The target is the carrier domain of surfactin synthase subunit 1 from Bacillus subtilis: APRNGTEQKVADIWAQVLQAEQVGAYDHFFDIGGHSLAGMKMLALVHQELGVELSLKDLFQSPTVEGLAQVIASAE

The starting binder is a nanobody of 120 residues: QVQLQESGGGSVQAGGSLRLSCVASGSFRSILMYDWYRQAPGKQRELVAGINDRGRTNYGDFVKGRFTISRDNAKNTVYLQMDSLKPEDTAVYYCAATALDYDGDVRLYWGHGTQVTVSS

Folding the sequences together gives this model.
């Protein structure tokens, strides 16, 4: 189960963007179907839904749901 | 900065094959991911194939099994082998690269596109 609301929201966004049934907290974006445009779309949705502006650098440095959720929480 | 140059596009009859190439040049530390996209007139740009720096690949649902992406890191080149081509594969094919630049930032770069035309 998601450990917090941010991880759940990130996982939901990833599932939507990647058209995946489920996304685990430790799944790596680029190992489960991610690609450059999907990454940009994902970052845009994070900004739209969570109010945090992230970059491709953030995604590549923290490419798991858990990792990106921590980046999002720190940017708050 | 990264410049991307596609080649290998052209016209082919249905059932034929083409091999696209895209060479990355300029100043960059490494290429983290290459992608091929395509866009037919009046349609949205869609993923054809992607390959990350660990060799993991993905493919758009419509091309699975017919196309193969590969990369040659020594040449900073990504390839798309396109077999069993169909008229509906007709589109402009774009190379994209996500690069780690020397300043430590990560940026997305696009090629100019190459036309692929498949006639019956």
């Amino acid at each position: 189960a998601p450990r917090n609301g941010t991880e759940q929201k990130v996982a939901d966004i990833w599932a939507q963007v990647l058209q995946a049934e489920q996304v685990g907290a430790y799944d790596h974006f680029f190992d489960i179907g991610g690609h450059s445009l999907a990454g940009m779309k994902m970052l845009a949705l994070v900004h739209q839904e969570l109010g945090v502006e992230l970059s491709l650098k953030d995604l590549f440095q923290s490419p798991t749901v858990e990792g990106l959720a921590q980046v999002i929480a720190s940017a708050e | 900065q990264v410049q991307l140059q596609e080649s290998g596009g052209g016209s082919v009859q249905a059932g034929g094959s083409l091999r696209l190439s895209c060479v990355a040049s300029g100043s960059f530390r490494s290429i983290l991911m290459y992608d091929w996209y395509r866009q037919a007139p009046g349609k949205q740009r869609e993923l054809v194939a992607g390959i990350n720096d660990r060799g993991r690949t993905n493919y758009g649902d419509f091309v699975k099994g017919r196309f193969t992406i590969s990369r040659d890191n020594a040449k900073n080149t990504v390839y798309l082998q396109m077999d069993s081509l169909k008229p509906e594969d007709t589109a402009v094919y774009y190379c994209a690269a996500t690069a780690l630049d020397y300043d430590g930032d990560v940026r997305l770069y696009w090629g100019h596109g190459t036309q692929v035309t498949v006639s019956s």

The site on the target comprises F30, D31, S36, L37, M40, L56, K57 and F60 in helices, and H28, G33, G34 and H35 in loops. Residues are numbered sequentially along each chain, not by an antibody scheme, and every swap is in the binder. All structures and changes in binding described here are computed, and none is measured.

What does G104S do to the starting design?

Predicted affinity stays about level, and the swap is not kept. Position 104, in CDR3, hydrogen bonds to target K57 through its backbone, and serine does this just as glycine does. The added side chain seems to fit without contributing a contact of its own.

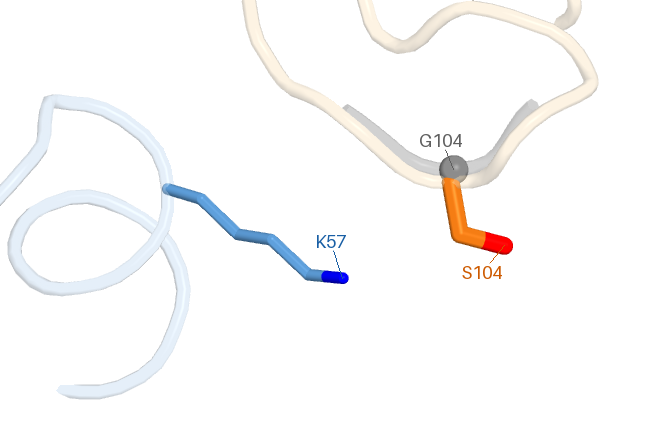
G104S beside target K57, with the old residue in gray, the new in orange and the target in blue. Each close-up shows one of several predicted models, with close polar atoms joined by dashes; the description keeps to bonds found in a majority of the models.

What happens with D35T/G104A?

This pair is predicted to destabilize the complex and is dropped. Binder D35, in CDR1, hydrogen bonds to both the side chain and the backbone of target S36, whereas threonine holds no lasting contact. A104 keeps the backbone bond to target K57. The loss therefore probably comes from position 35, where a carboxylate can accept hydrogen bonds in a way that threonine's hydroxyl does not reproduce.

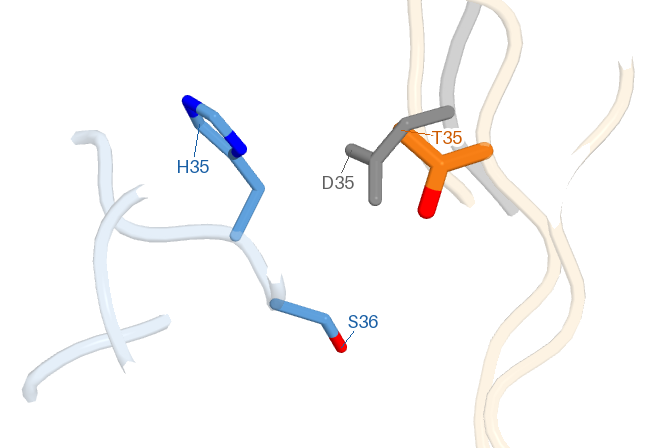
D35T with target H35 and S36.

How does L32Q/R56L compare with the start?

The prediction hardly moves, so the starting design remains the running best. In CDR1, glutamine rests against target F60 as leucine does. In CDR2, leucine still lies against target D31 but gives up arginine's salt bridge and its hydrogen bond to the D31 backbone. Those polar links may be worth little, perhaps because water competes for them, although the two swaps could also offset each other.

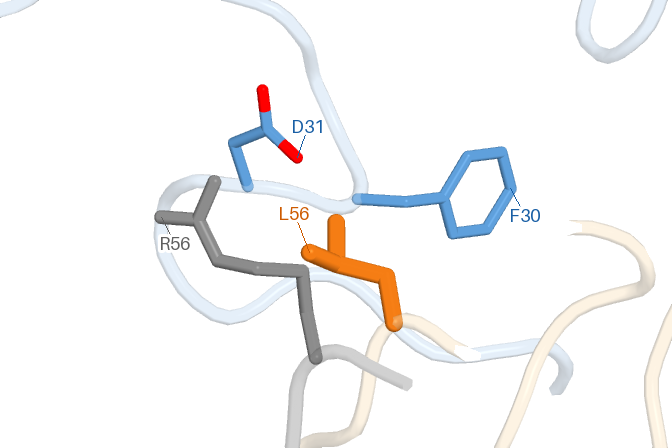
R56L with target F30 and D31.

And if R54V/R56Y changes both of those CDR2 arginines?

The variant comes out behind in the prediction and is set aside. Each arginine forms a salt bridge with target D31. Y56 replaces its bridge with a hydrogen bond and stays against D31, but the short, nonpolar V54 has no consistent contact with the target. Either the missing contact at 54 or the removal of both positive charges beside an aspartate could explain the decline.

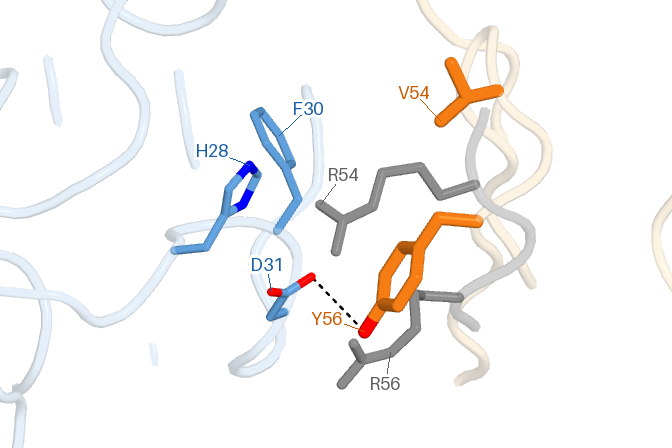
R54V/R56Y with target H28, F30 and D31.

What is the effect of N58Y/V106W?

Predicted affinity decreases sharply, and the starting design stays. Before the swaps, N58 in CDR2 hydrogen bonds to the backbone of target G34, and V106 in CDR3 nestles against target L56, K57 and F60. Afterward, the binder cannot be placed with confidence, so there are no new contacts to interpret. Large rings may crowd either spot, but this step cannot tell which.

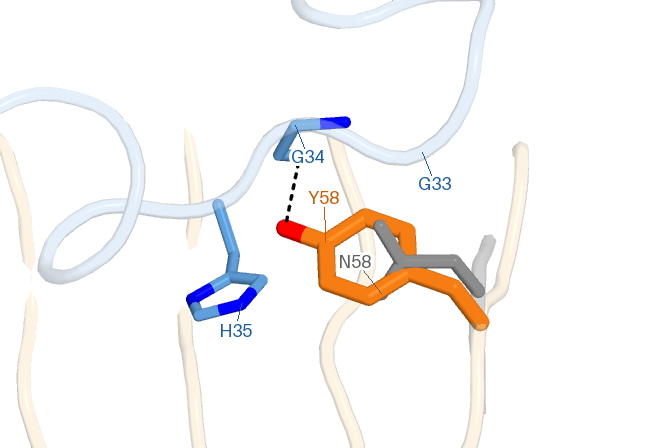
N58Y with target G33, G34 and H35.

What comes of T98I, in CDR3?

It is predicted to stabilize the complex and becomes the running best. Threonine hydrogen bonds to target S36 and touches F60. Isoleucine trades that bond for close contact with target S36, L56 and F60, and the likely benefit is fuller burial of the nonpolar patch formed by the last two.

The neighbors adjust as well. Framework Y37 gains a hydrogen bond to the backbone of target S36, while binder N58 loses its bond to target G34 and binder L108 leaves S36.

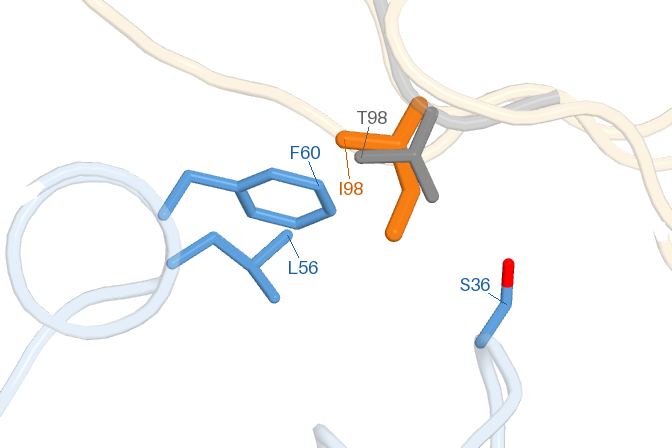
T98I with target S36, L56 and F60.

How does M33L/R56K fare on top of I98?

Predicted affinity increases, and both swaps are carried forward. In CDR1, L33 keeps methionine's contacts with target F30 and H35 and also reaches F60, so branched leucine may fit these rings more closely. In CDR2, K56 stays against target D31 but lacks arginine's salt bridge. Binder Y37 and L108 also settle against target S36. The added packing is a plausible source of the gain, though neither swap is tested alone.

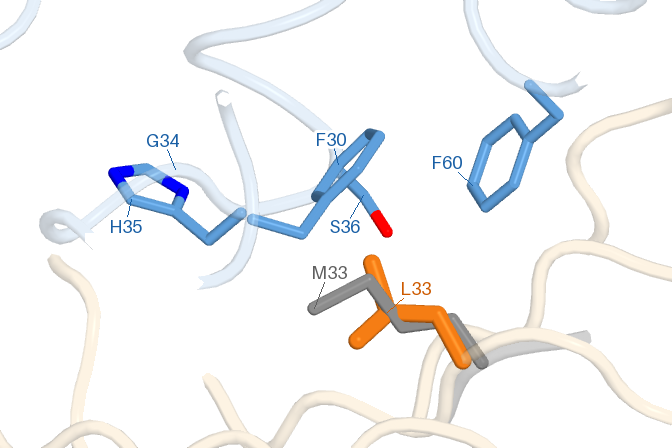
M33L with target F30, G34, H35, S36 and F60.

Where does I98Q/V106L leave the design?

It falls far behind in the prediction and is discarded. Q98 hydrogen bonds to target S36 and touches L56, but loses F60. L106 meets the same target residues as valine: L56, K57 and F60. Elsewhere, binder L33 loses target F60 and binder Y37 no longer presses on S36. A polar amide in the nonpolar patch is one likely cost, and leucine's different shape may be another.

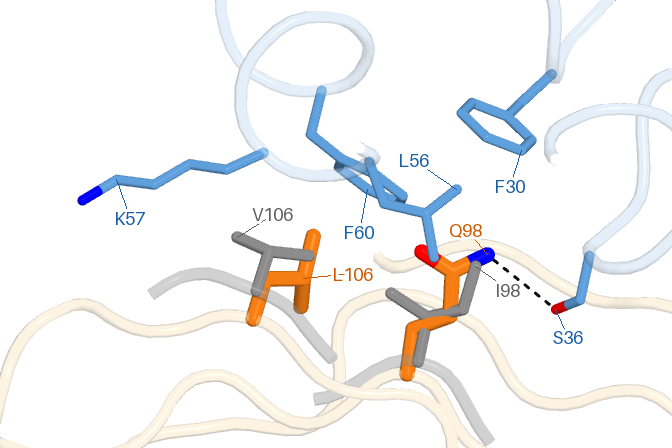
I98Q/V106L with target F30, S36, L56, K57 and F60.

What about V106L/L108T, which leaves I98 in place?

The pair is predicted to destabilize the complex greatly, and the running best stands. L106 again keeps valine's partners. Further along CDR3, L108 lies against target S36 and M40, while the smaller threonine only grazes these and L56. Binder L33 and Y37 lose the same packing as in the previous step, and binder N58 loses the bond it now makes to the backbone of target G33.

Threonine probably leaves M40 poorly covered. However, V106L is common to both steps and may itself be nudging the interface out of place.

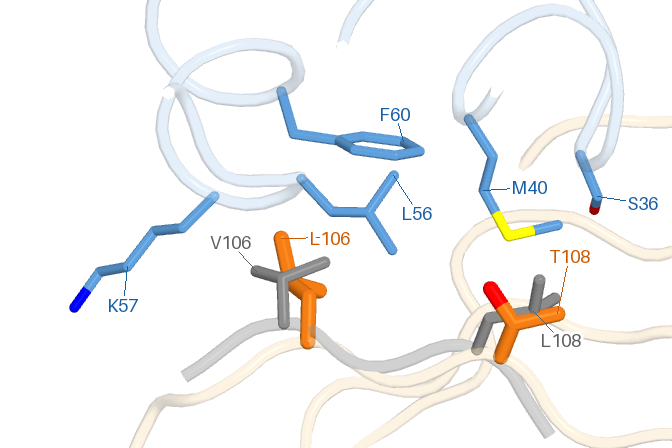
V106L/L108T with target S36, M40, L56, K57 and F60.

What does R54Y do by itself?

Predicted affinity is essentially unchanged, and the swap is not adopted at this step. In the running best, R54 forms a salt bridge with target D31 and both touches and hydrogen bonds to H28. Tyrosine offers only a hydrogen bond to D31, and binder V106 slips off target F60. The contacts do not explain why these losses cost so little, but a charge at 54 appears dispensable here.

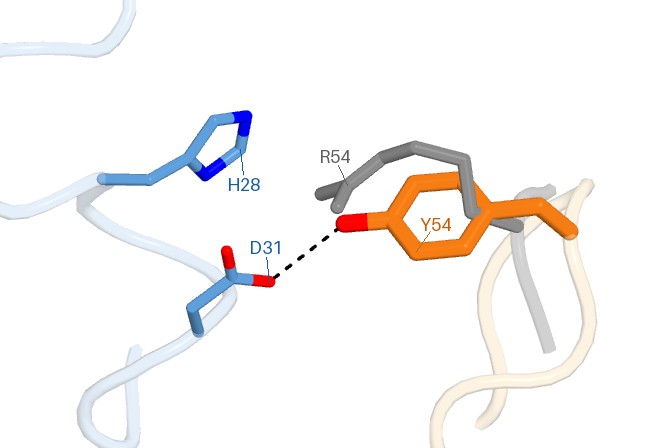
R54Y with target H28 and D31.

How does the design respond to I98T/D105S?

A large decrease in predicted affinity follows, so neither swap is kept. T98 recovers its hydrogen bond to target S36 and still touches F60, but loses L56. In CDR3, D105 only brushes target K57, and serine makes no steady contact. Binder L33 gains contact with target S36, while binder D35 loses its packing on target H35 and binder Y37 its packing on S36.

Undoing T98I probably accounts for part of the decrease. Removing a negative charge near K57 may add to it.

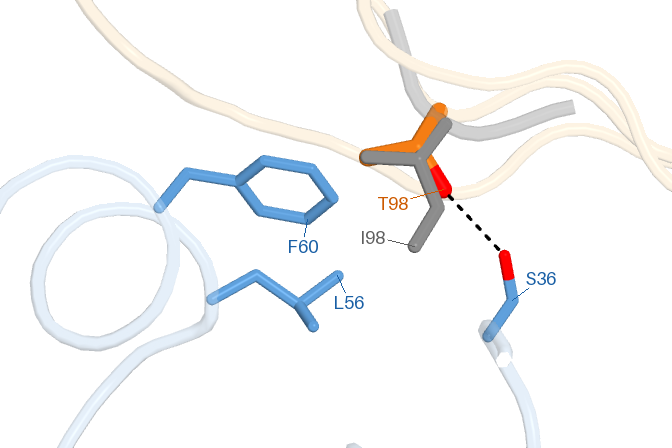
I98T with target S36, L56 and F60.

What happens when the swaps are N52T/R54Y, both in CDR2?

This variant comes out ahead in the prediction and takes over as the running best. N52 skims target F30 and D31, and threonine skims only F30. Y54 now lies against target H28 and hydrogen bonds to both H28 and D31, engaging the same partners as arginine without the salt bridge.

Since R54Y alone makes no clear difference, N52T is what tips the result when tyrosine is present. It hardly touches the target, so it may act by shaping the loop or giving the ring room.

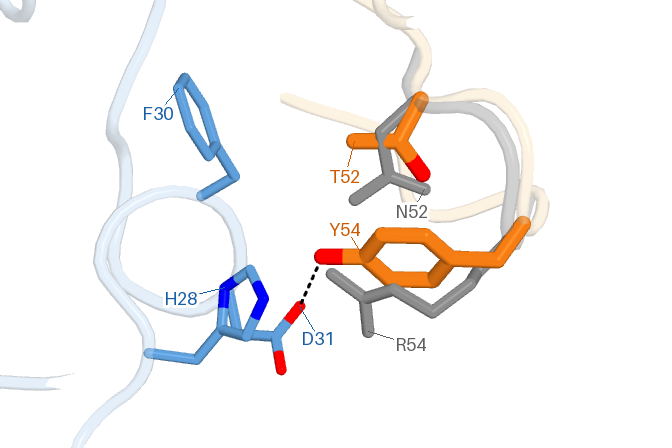
N52T/R54Y with target H28, F30 and D31.

What does an aromatic ring do in L33Y?

The variant is roughly tied with the running best in the prediction, and leucine stays. Tyrosine keeps the contacts with target F30, H35 and F60 and adds a hydrogen bond to the G34 backbone. Meanwhile, binder D35 shifts its packing from target H35 to S36, and binder Y37 stops packing against S36. The ring evidently fits, but these shifts may cancel the value of its new bond.

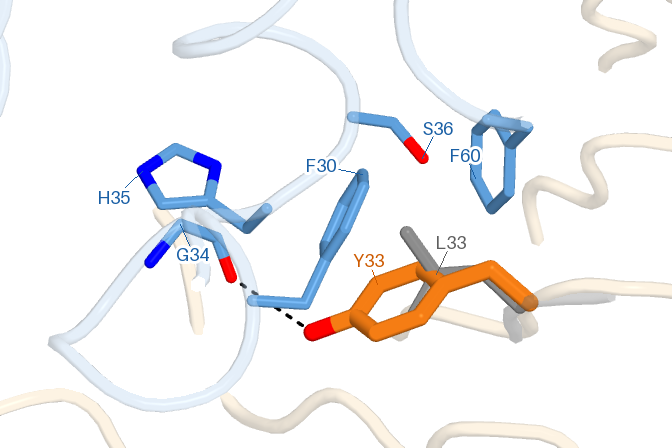
L33Y with target F30, G34, H35, S36 and F60.

And next door, what does L32M change?

It leaves predicted affinity about where it is and is not carried forward. Methionine leans on target F60 just as leucine does. Glutamine keeps this contact too, which suggests that position 32 accepts a range of medium or long side chains.

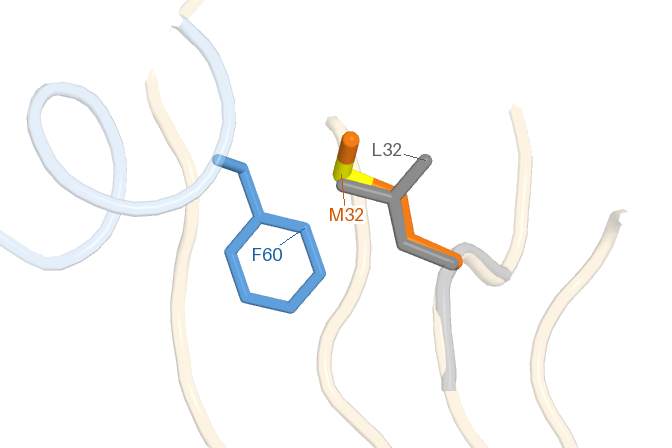
L32M with target F60.

How does D35L/V106Y turn out?

The swaps are predicted to destabilize the complex severely and are dropped. In the running best, binder D35 touches target H35 and hydrogen bonds to S36, while binder V106 sits against target L56 and K57. The variant yields no reliable bound arrangement. Leucine cannot make aspartate's hydrogen bonds, and tyrosine may be too bulky at 106, so either swap could be responsible.

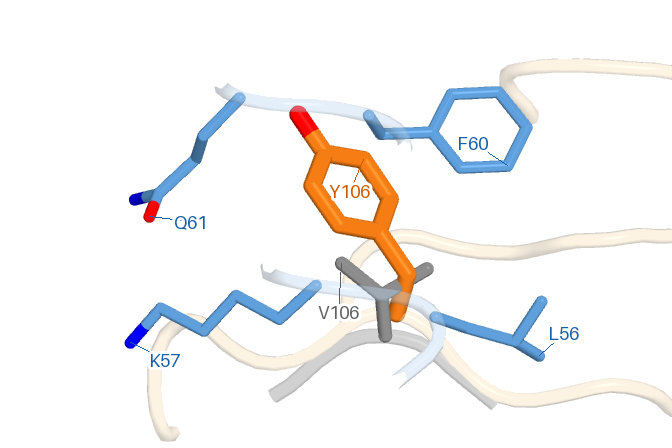
V106Y laid onto the earlier design's pose, with target L56, K57, F60 and Q61.

What follows from N58T/L108D?

The design lands well behind in the prediction, by a large margin, and the running best holds. T58 still touches target G33 but loses asparagine's hydrogen bond to its backbone. D108 keeps contact with target M40, leaves S36 and meets L56. This puts a charge against nonpolar side chains, which is probably costly because they cannot replace the water it sheds. The lost bond at 58 may also contribute.

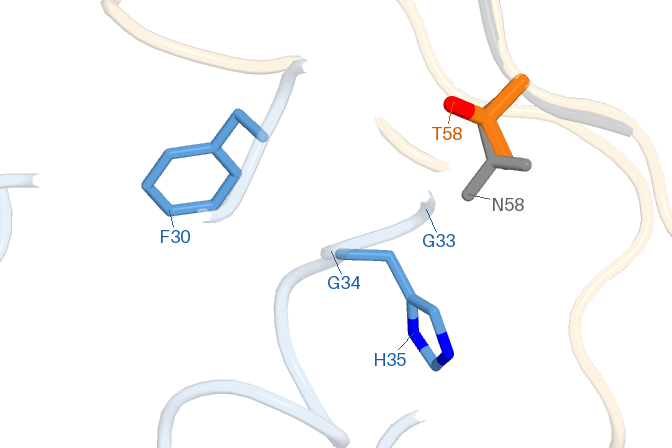
N58T with target F30, G33, G34 and H35.

What does V106I/R107T do in CDR3?

Predicted affinity shows no clear change, and the pair is not kept. I106 retains target L56 and K57 and adds F60, while position 107 has only glancing contact with target L56 as either arginine or threonine. Isoleucine, like valine, branches close to the backbone, which may be why it is tolerated when the variants carrying leucine, tyrosine or tryptophan at 106 are not.

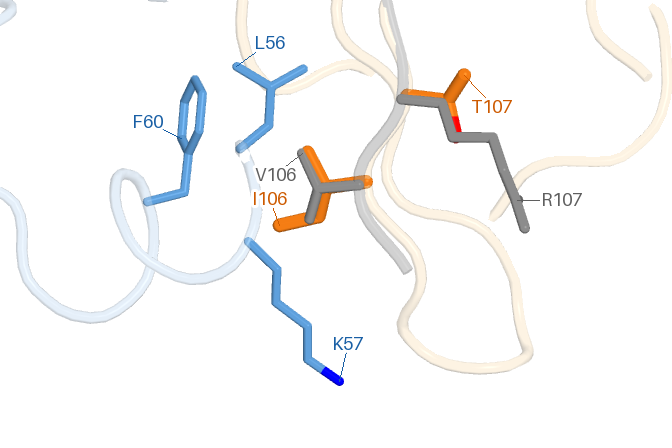
V106I/R107T with target L56, K57 and F60.

The best design overall carries M33L/N52T/R54Y/R56K/T98I. It comes out far ahead of the start in the prediction, and its interface is modelled with confidence.

Its sequence is: QVQLQESGGGSVQAGGSLRLSCVASGSFRSILLYDWYRQAPGKQRELVAGITDYGKTNYGDFVKGRFTISRDNAKNTVYLQMDSLKPEDTAVYYCAAIALDYDGDVRLYWGHGTQVTVSS

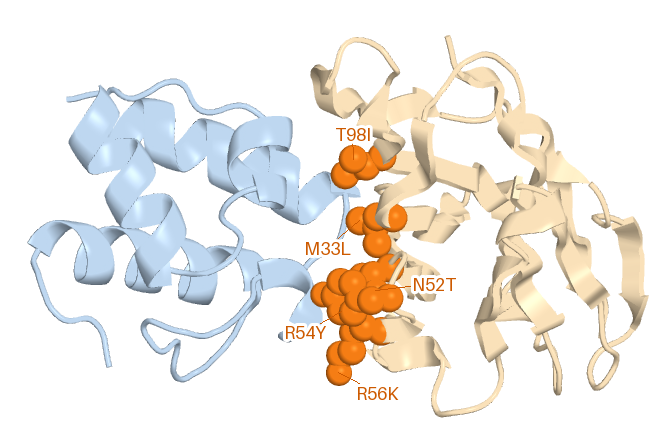
The whole final complex, with the target in pale blue, the binder in pale orange and the side chains that differ from the start as orange spheres.

For this target, the predictions favor a close nonpolar fit around a polar anchor. Target L56 and F60 suit isoleucine at binder position 98, with valine or isoleucine at 106. Leucine or tyrosine at binder 33 covers target F30, H35 and F60, and leucine at 108 covers M40. The anchor is binder D35, hydrogen bonded to target S36. It is flanked by framework Y37, L47 and W110 against target H35 and L37, although those framework positions are never varied.

Near target H28 and D31, the predictions favor binder Y54 together with T52, and salt bridges appear optional. They also favor keeping binder N58 beside the target's glycine loop, while binder positions 32, 104 and 107 look permissive. The changes to avoid, mostly inferred from paired swaps, are polar side chains at 98 or 108, loss of the aspartate at 35, large rings at 58 or 106, and leucine at 106.